The target is a bacterial CarD-like/TRCF RNAP-interacting domain-containing protein.

Target sequence: MASIKVRTSHRRPKTGGSMDFDLQEFVVYPRYGVGRVLGVAKKEFAGQAERCLGIRFEEQNLALYIPVHRLEHVRLRKIMSRTMTTEVMSAMKSRARFNTSNSHKERVKLYQEKFNTGDPVEMAEVARDLARLSKRQDLSMEEEGLCRDSINLLAREIAISRKGDLQRIRRDIETVLYR

Starting minibinder sequence: HLSPKEVKRLLKVGMRMAERGMKRLEIKPVPGKYAAYYDPERRTFIFIILLKNGSIAEYSFPAEDVQAAAQ

Modelled complex:
């Protein structure tokens, strides 16, 4: 089985800090969620040809091709461990930390930044806070989208990590967030 | 991420291509532009978008999905 060595966003000195991905391995790309590694291929578009890492996001009918020289600027990561899924569920169960005096725009800015990190605990906090806030007041369309997207991405990643049923895990998450 | 509205727009482009037998569109290297292609071997419409960060997003829809969306 061929493995693909790529340089990821990493702040440590170069001592062999590449990350290896196997063909068809599940990976997580911030905002897009879980995808499968397609491999490295030369992609030609609009008269440009570059070596790109391909990632397939099946549910979105999308293949994303990232120039290999830009991979160090992408926070590409492996699927969270089963232990981390427990921490993520714990974060979603914990007490919400929102401020009802903030405007919708202020909350969107805050939670969009946390969502964009791609960190599963940060995403859990976005889902937690917005789901809990929705019981007290109406959310904006942007806030609703962030909450929904966070839940969807977390459910999918947890299901893959635990080798569990997506719909059951989604239901468990929603139970934790809304009760 | 493409919104449902953006997906519908791409599907309409695919339908117009099928109706006209259009050749491959060439896109200027401007972020947010797209190219549309039909792969007859796989019977699939392919939409390619050059993103601002230099990545290429390739969306694929089977021809039957394009026709169903035009209904």
């Amino acid at each position: 089985m061929a493995s693909i060595k790529v340089r990821t966003s990493h702040r440590r000195p170069k001592t062999g800090g590449s990350m290896d991905f196997d063909l068809q391995e599940f990976v997580v790309y911030p905002r897009y969620g879980v995808g499968r590694v397609l491999g490295v291929a030369k992609k030609e578009f609009a008269g440009q040809a570059e070596r790109c890492l391909g990632i397939r996001f099946e549910e979105q009918n999308l293949a994303l091709y990232i120039p290999v020289h830009r991979l160090e600027h992408v926070r590409l990561r492996k699927i969270m461990s089963r232990t981390m899924t427990t921490e993520v569920m714990s974060a979603m169960k914990s007490r919400a930390r929102f401020n009802t005096s903030n405007s919708h725009k202020e909350r969107v800015k805050l939670y969009q930044e946390k969502f964009n990190t791609g960190d599963p605990v940060e995403m859990a906090e976005v889902a937690r806070d917005l789901a809990r806030l929705s019981k007290r007041q109406d959310l904006s369309m942007e806030e609703e989208g962030l909450c929904r997207d966070s839940i969807n991405l977390l459910a999918r990643e947890i299901a893959i990590s635990r080798k569990g049923d997506l719909q059951r895990i989604r239901r468990d998450i929603e139970t934790v967030l809304y009760r | 991420h493409l919104s449902p509205k953006e997906v519908k727009r791409l599907l309409k482009v695919g339908m117009r291509m099928a109706e006209r037998g259009m050749k491959r569109l060439e896109i200027k290297p401007v972020p947010g532009k797209y190219a549309a292609y039909y792969d007859p071997e796989r019977r699939t419409f392919i939409f390619i978008i050059l993103l601002k960060n230099g990545s290429i997003a390739e969306y694929s829809f089977p021809a039957e999905d394009v026709q169903a969306a035009a209904q």

Every structure and outcome here is computed, and none has been confirmed by experiment.

## A tyrosine at 27

Should I27Y count as a gain-of-binding mutation? No, predicted binding is about the same as for the starting design. Neither isoleucine nor tyrosine makes steady contact with the target from this binder loop, so the ring has no evident job. I27 stays.

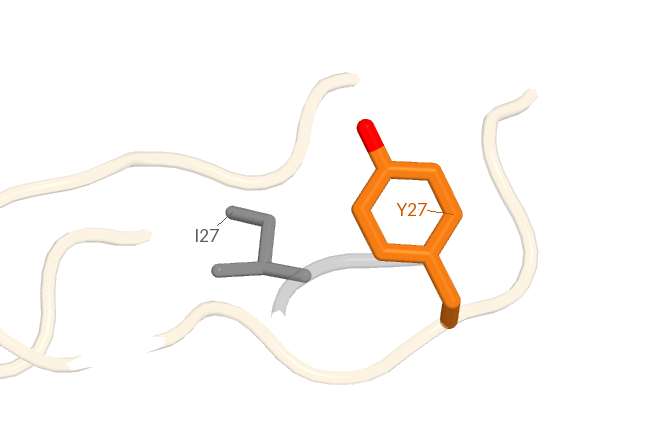
I27Y with the old binder laid onto the new pose, the old side chain gray and the new one orange; target residues, blue in these close-ups, are too distant to appear. The close-ups each come from a single predicted structure, whose polar contacts are dashed; only those that persist from model to model count as bonds in the text.

## Three smaller side chains

Should we expect L51A, N53G and E58S to boost binding? No, a decline is predicted, and the mutations are dropped. On the binder's third strand, S58 keeps the backbone hydrogen bond to target A63 but loses glutamate's salt bridge to K43 and its packing against Y65. A51 gives up a faint touch on target Y32 and L64, while G53 preserves the backbone bond to R70. The losses at 58 are a plausible cause, though untested alone.

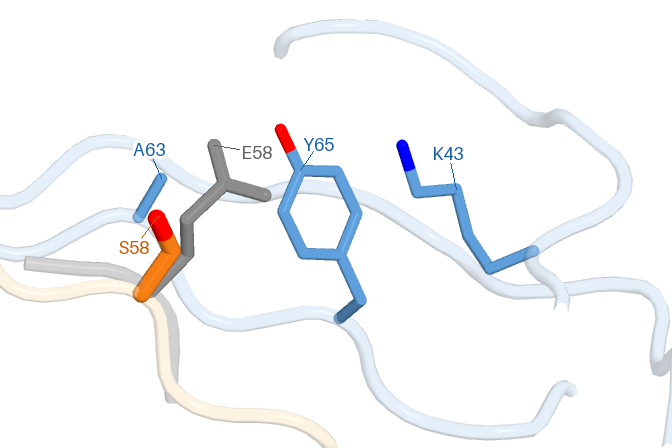
E58S with target K43, A63 and Y65.

## A valine and two lysines

What's the verdict on N53V, A57K and E58K? Unfavourable, with far weaker predicted binding, so none is kept. No reliable bound pose emerges, leaving us to reason from the earlier structure. K58 would put a positive charge beside target K43, and K57 would bring a long, charged side chain toward target L62 and L64. Either could be disruptive, as could the valine.

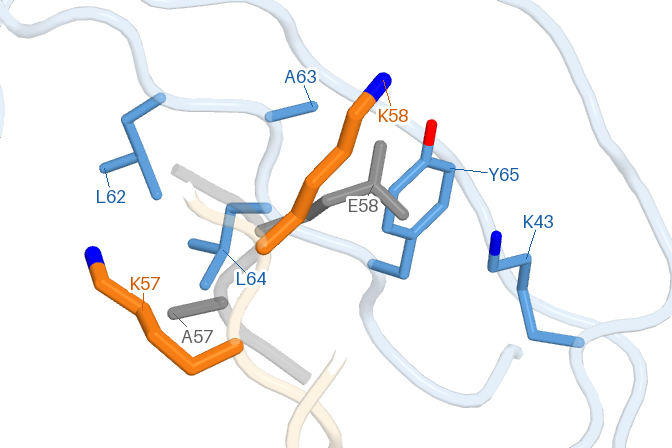
E58K and A57K laid onto the earlier design's pose, with target K43, L62, A63, L64 and Y65.

## Asparagine at the N-terminus

Is H1N a gain-of-binding mutation? No, it is predicted to be neutral and is set aside. The binder's histidine hydrogen-bonds to target Q60, whereas asparagine only grazes R31, Y32 and Q60. A bond from a chain end, which is often mobile, may be worth little.

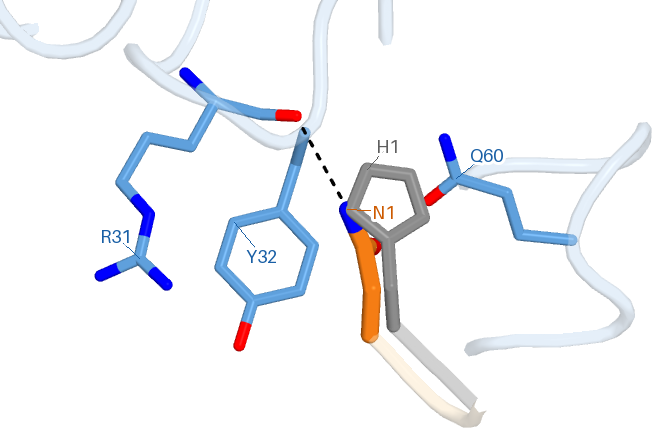
H1N with target R31, Y32 and Q60.

## Serine on the second strand

Should we expect a boost from I48S? No, expect little change, so I48 stays. The small, polar serine still rests against target F45, suggesting that this contact does not need a large hydrophobic side chain. Binder S60 also loses a hydrogen bond to target N61, at no apparent cost.

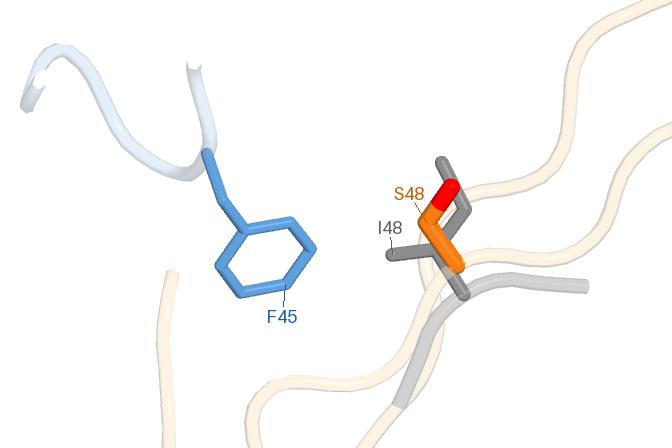
I48S with target F45.

## Positions 1, 48 and 54

How do H1N, I48V and G54A fare together? Predicted binding is essentially unchanged, and they are not adopted. N1 leaves target Q60 to lie against Y32, V48 maintains the packing on F45, and A54 only brushes P67 and R70. The same bond from binder S60 to target N61 disappears again.

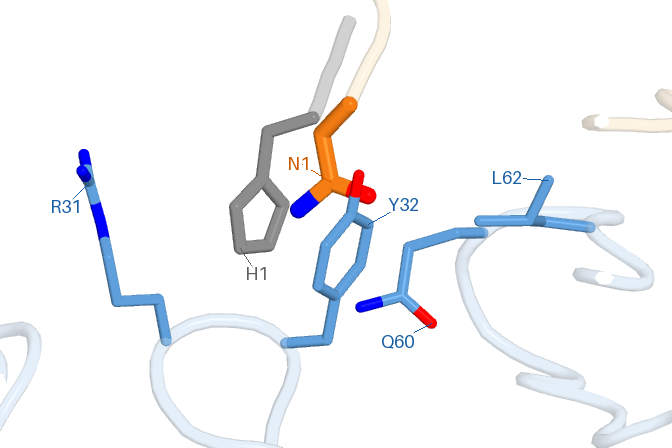
H1N with target R31, Y32, Q60 and L62.

## Replacing a loop proline

Does P29Q qualify as a gain of binding? No, the prediction is neutral, and P29 remains. The binder's proline sits against target A46, while glutamine finds no lasting partner. That small nonpolar contact looks dispensable, as does the S60 bond to target N61 that is lost once more.

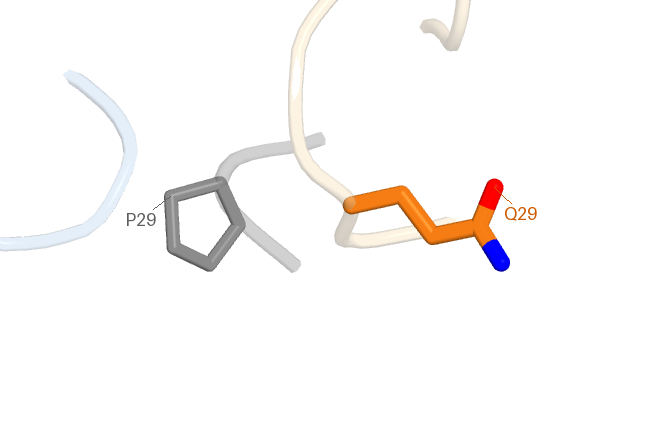
P29Q with the old binder laid onto the new pose and no target residue near enough to draw.

## A tryptophan and two acids

Are N53E, I56W and Y59D likely to boost binding? No, expect a decline, so all are discarded. W56 keeps isoleucine's contacts with target F45 and Y65, but binder I48 and L50 come off F45, perhaps displaced by the large ring. E53 loses the backbone bond to target R70, and D59 gives up tyrosine's packing on L62, a poor partner for a charge.

Binder S60 also loses its backbone pairing with target N61. New contacts from binder L25 to target Q60 and binder I27 to target Y32 apparently cannot compensate.

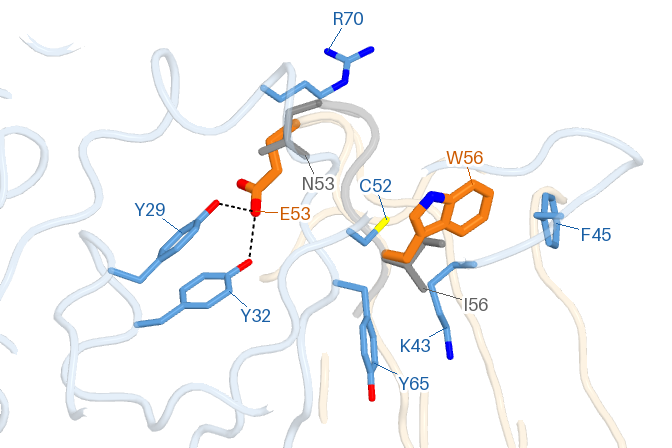
I56W and N53E with target Y29, Y32, K43, F45, C52, Y65 and R70.

## Serine at the N-terminus

What's the verdict on H1S? Neutral in the prediction, and not retained. Serine lies against target Q60 without histidine's hydrogen bond, another sign that this bond contributes little.

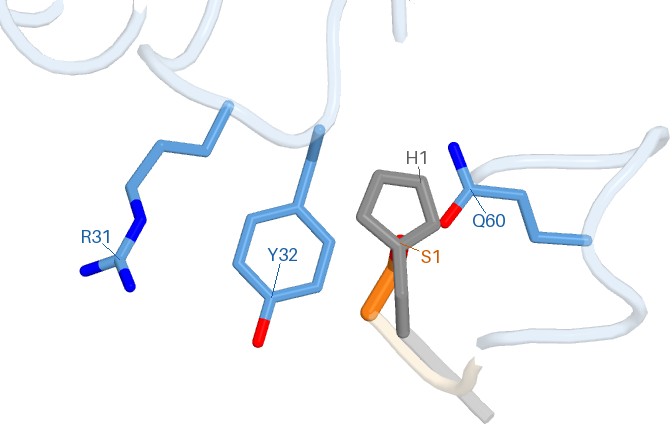
H1S with target R31, Y32 and Q60.

## Threonine at 48

Should I48T be considered a gain of binding? No, modelled binding holds level, and I48 stays. Threonine is branched like isoleucine and still meets target F45, which seems to tolerate a hydroxyl here.

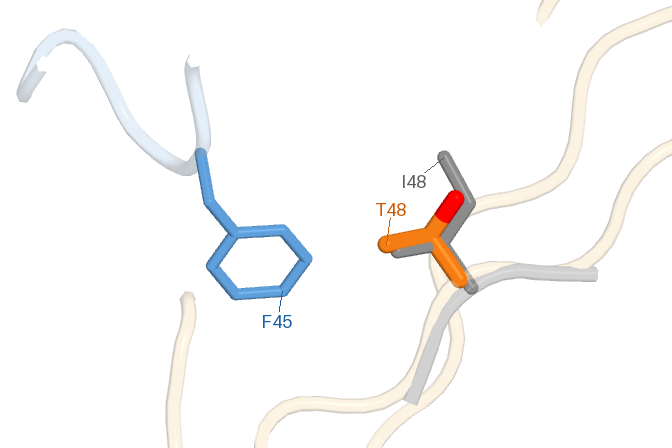
I48T with target F45.

## Two glutamates and a phenylalanine

Should we expect I27E, K33E and S55F to boost binding? Yes, a large boost is predicted, making this the best design so far. On the binder's third strand, S55 only skims the target, whereas F55 settles against L64, I66, P67, V74 and R70, a mostly nonpolar patch suited to an aromatic ring. E33 gains a contact with target A46, and E27 has no steady partner.

Elsewhere, binder L25 meets target Y32, E26 forms a salt bridge with target R31, and I56 packs against target Y65. The E58 salt bridge to target K43 and one S60 bond to target N61 disappear, so neither seems essential. With three simultaneous mutations, none can claim the credit.

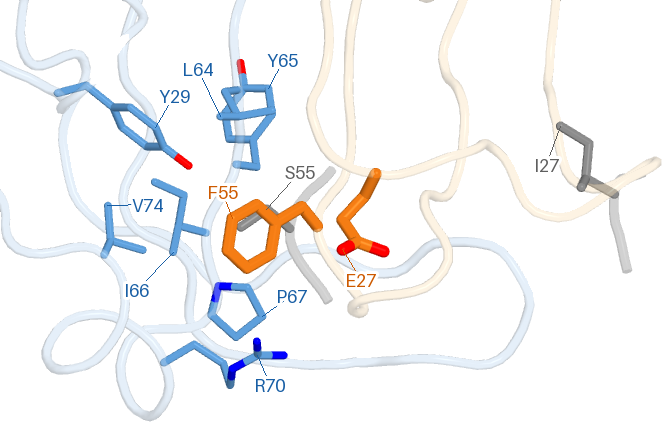
S55F and I27E with target Y29, L64, Y65, I66, P67, R70 and V74.

## Glycine at 26

What's the verdict on E26G? Favourable: predicted binding improves, and this becomes the best design so far. Glycine gives up the packing and salt bridge with target R31, but its neighbours at the end of the binder's helix gain contacts. R24 makes a backbone hydrogen bond to target R31 and a hydrogen bond to Q60, and L25 also packs against Q60. Glycine's small size and flexibility may let this segment sit more snugly.

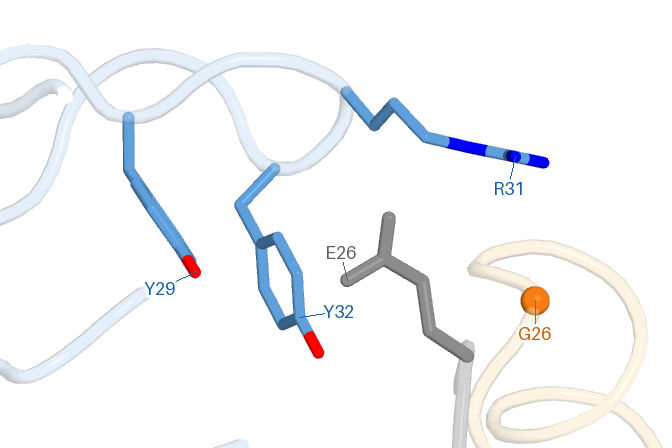
E26G with target Y29, R31 and Y32.

## Phenylalanine at 48

Is I48F a gain-of-binding mutation? No, predicted binding matches the best design so far, which keeps I48. The ring leaves target F45 for I4 and V6, while binder E58 adds packing on target A63 and a hydrogen bond to Y65. The exchange appears to break even.

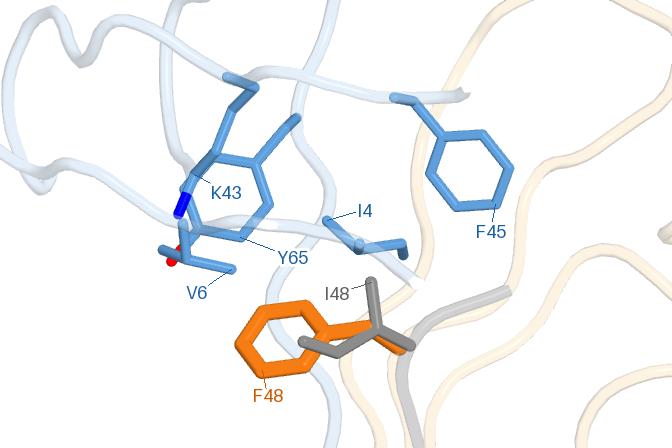
I48F with target I4, V6, K43, F45 and Y65.

## Aspartate at the N-terminus

Can we expect a boost from H1D? No, expect about the same binding, so H1 stays. The binder's first residue now has no steady target contact as either histidine or aspartate, leaving the charge little to act on.

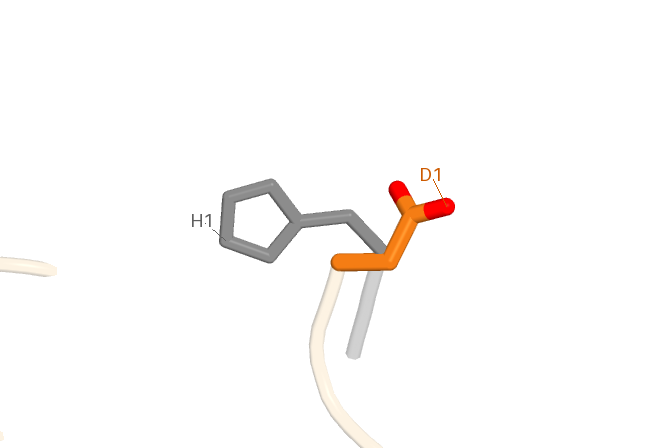
H1D, with no target residue close enough to draw.

## Positions 25, 55 and 57

How do L25I, F55K and A57L come out? Neutral, with similar predicted binding, and none is carried forward. K55 still lies along target L64 and I66 and hydrogen-bonds to Y29, but it loses P67 and V74 and approaches the like-charged R31. L57 reaches target Y32, L62 and L64, which alanine hardly engages.

I25 loses target Q60 and binder R24 loses its bond to target R31, while the E58 salt bridge to target K43 returns. Gains and losses may cancel.

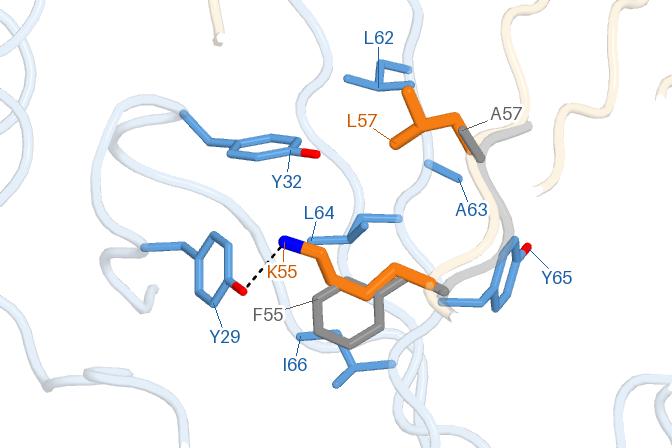
F55K and A57L with target Y29, Y32, L62, A63, L64, Y65 and I66.

## Serine at 55

Does F55S count as a gain of binding? No, it is predicted to be neutral, and F55 stays. Serine trades the nonpolar patch for a hydrogen bond to target R70, which binder N53 now packs against too. Binder R24 and L25 lose their contacts with target Q60. This reversal shows that the ring is not needed in the current design, so it would be unsafe to credit it alone for the earlier jump.

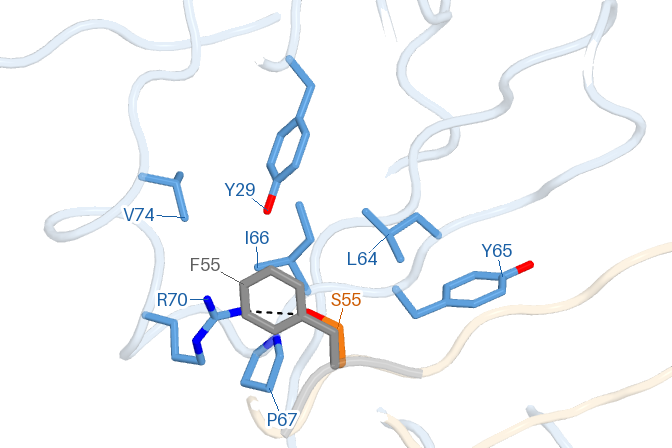
F55S with target Y29, L64, Y65, I66, P67, R70 and V74.

## Two tyrosines and a valine

Should N53Y, G54Y and I56V be expected to boost binding? No, little change is predicted, and they are left behind. Y54 reaches much further than glycine, packing against target F45, Q48, E50 and P67 and hydrogen-bonding to the backbone of K43, F45 and Q48. However, V56 loses its packing on target F45 and Y65, keeping only the backbone pairing, and Y53 swaps the backbone bond to R70 for packing.

Binder E27 and E58 gain salt bridges to target R31 and K43, but the contacts gained with E26G vanish. The new contacts seem only to replace the old.

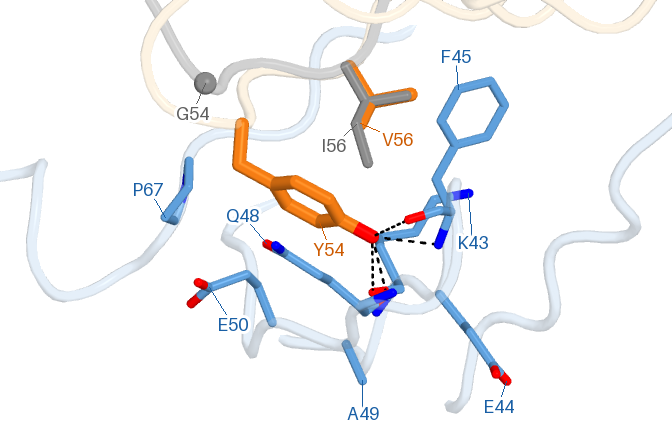
G54Y and I56V with target K43, E44, F45, Q48, A49, E50 and P67.

## Positions 25, 56 and 57

What's the verdict on L25D, I56L and A57V? Unfavourable, with weaker predicted binding, so they are dropped. D25 keeps its contacts with target R31 and Y32 but loses Q60. Binder R24 lets go of target R31 and shifts its Q60 bond to that residue's backbone. L56 adds contact with target K43, V57 meets L62, and binder E27 forms a salt bridge with R31, while I48 comes off target F45.

A charge at 25 or a reshaped side chain at 56 could be responsible, but the contacts do not settle it.

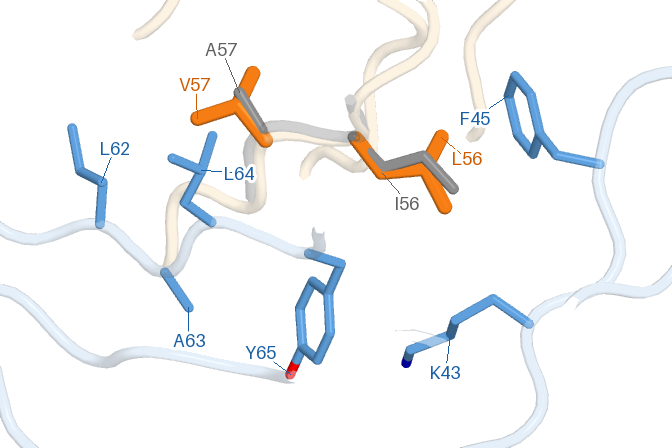
I56L and A57V with target K43, F45, L62, A63, L64 and Y65.

## What this target wants

The best design overall carries E26G, I27E, K33E and S55F. It has a confidently modelled interface and is predicted to bind far better than the start.

Final sequence: HLSPKEVKRLLKVGMRMAERGMKRLGEKPVPGEYAAYYDPERRTFIFIILLKNGFIAEYSFPAEDVQAAAQ

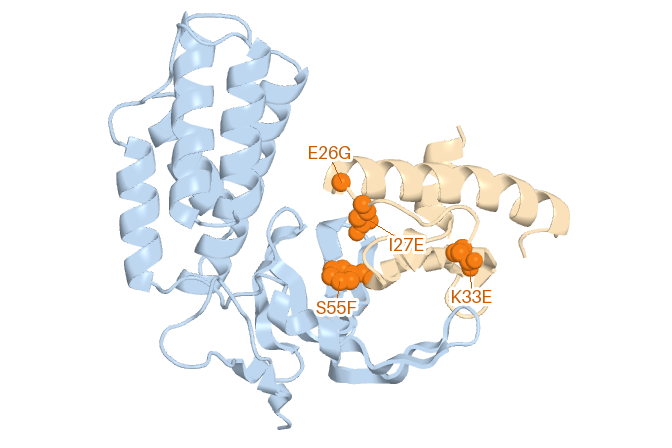
The final complex, with the target pale blue, the binder pale orange and side chains that differ from the start as orange spheres.

The predictions favour a binder strand paired edge to edge with the target's, with binder I56, E58 and S60 bonding through their backbones to target Y65, A63 and N61. Hydrophobic side chains flank that pairing: binder I48, L50 and I56 cover target F45, and Y59 rests on target L62. Binder F61 lies against target N61, and N53 makes a backbone bond to target R70. Phenylalanine at binder position 55 suits the patch around target L64 and I66, though serine does about as well.

They also favour a second foothold, where binder R24, L25 and E27 engage target R31, Y32 and Q60. Glycine at 26 beats glutamate there, and is the only improvement traced to a single mutation. Binder positions 1, 29 and 48 tolerate the substitutions tried.

The changes to be wary of are lysines at 57 and 58, trimming 51, 53 and 58 together, tryptophan or leucine at 56, and aspartate at 25 or 59. Each appears only within a combination, so its individual cost is uncertain. Extra salt bridges do not reliably help, and the safer course in these predictions is to preserve the strand pairing and the packing around it.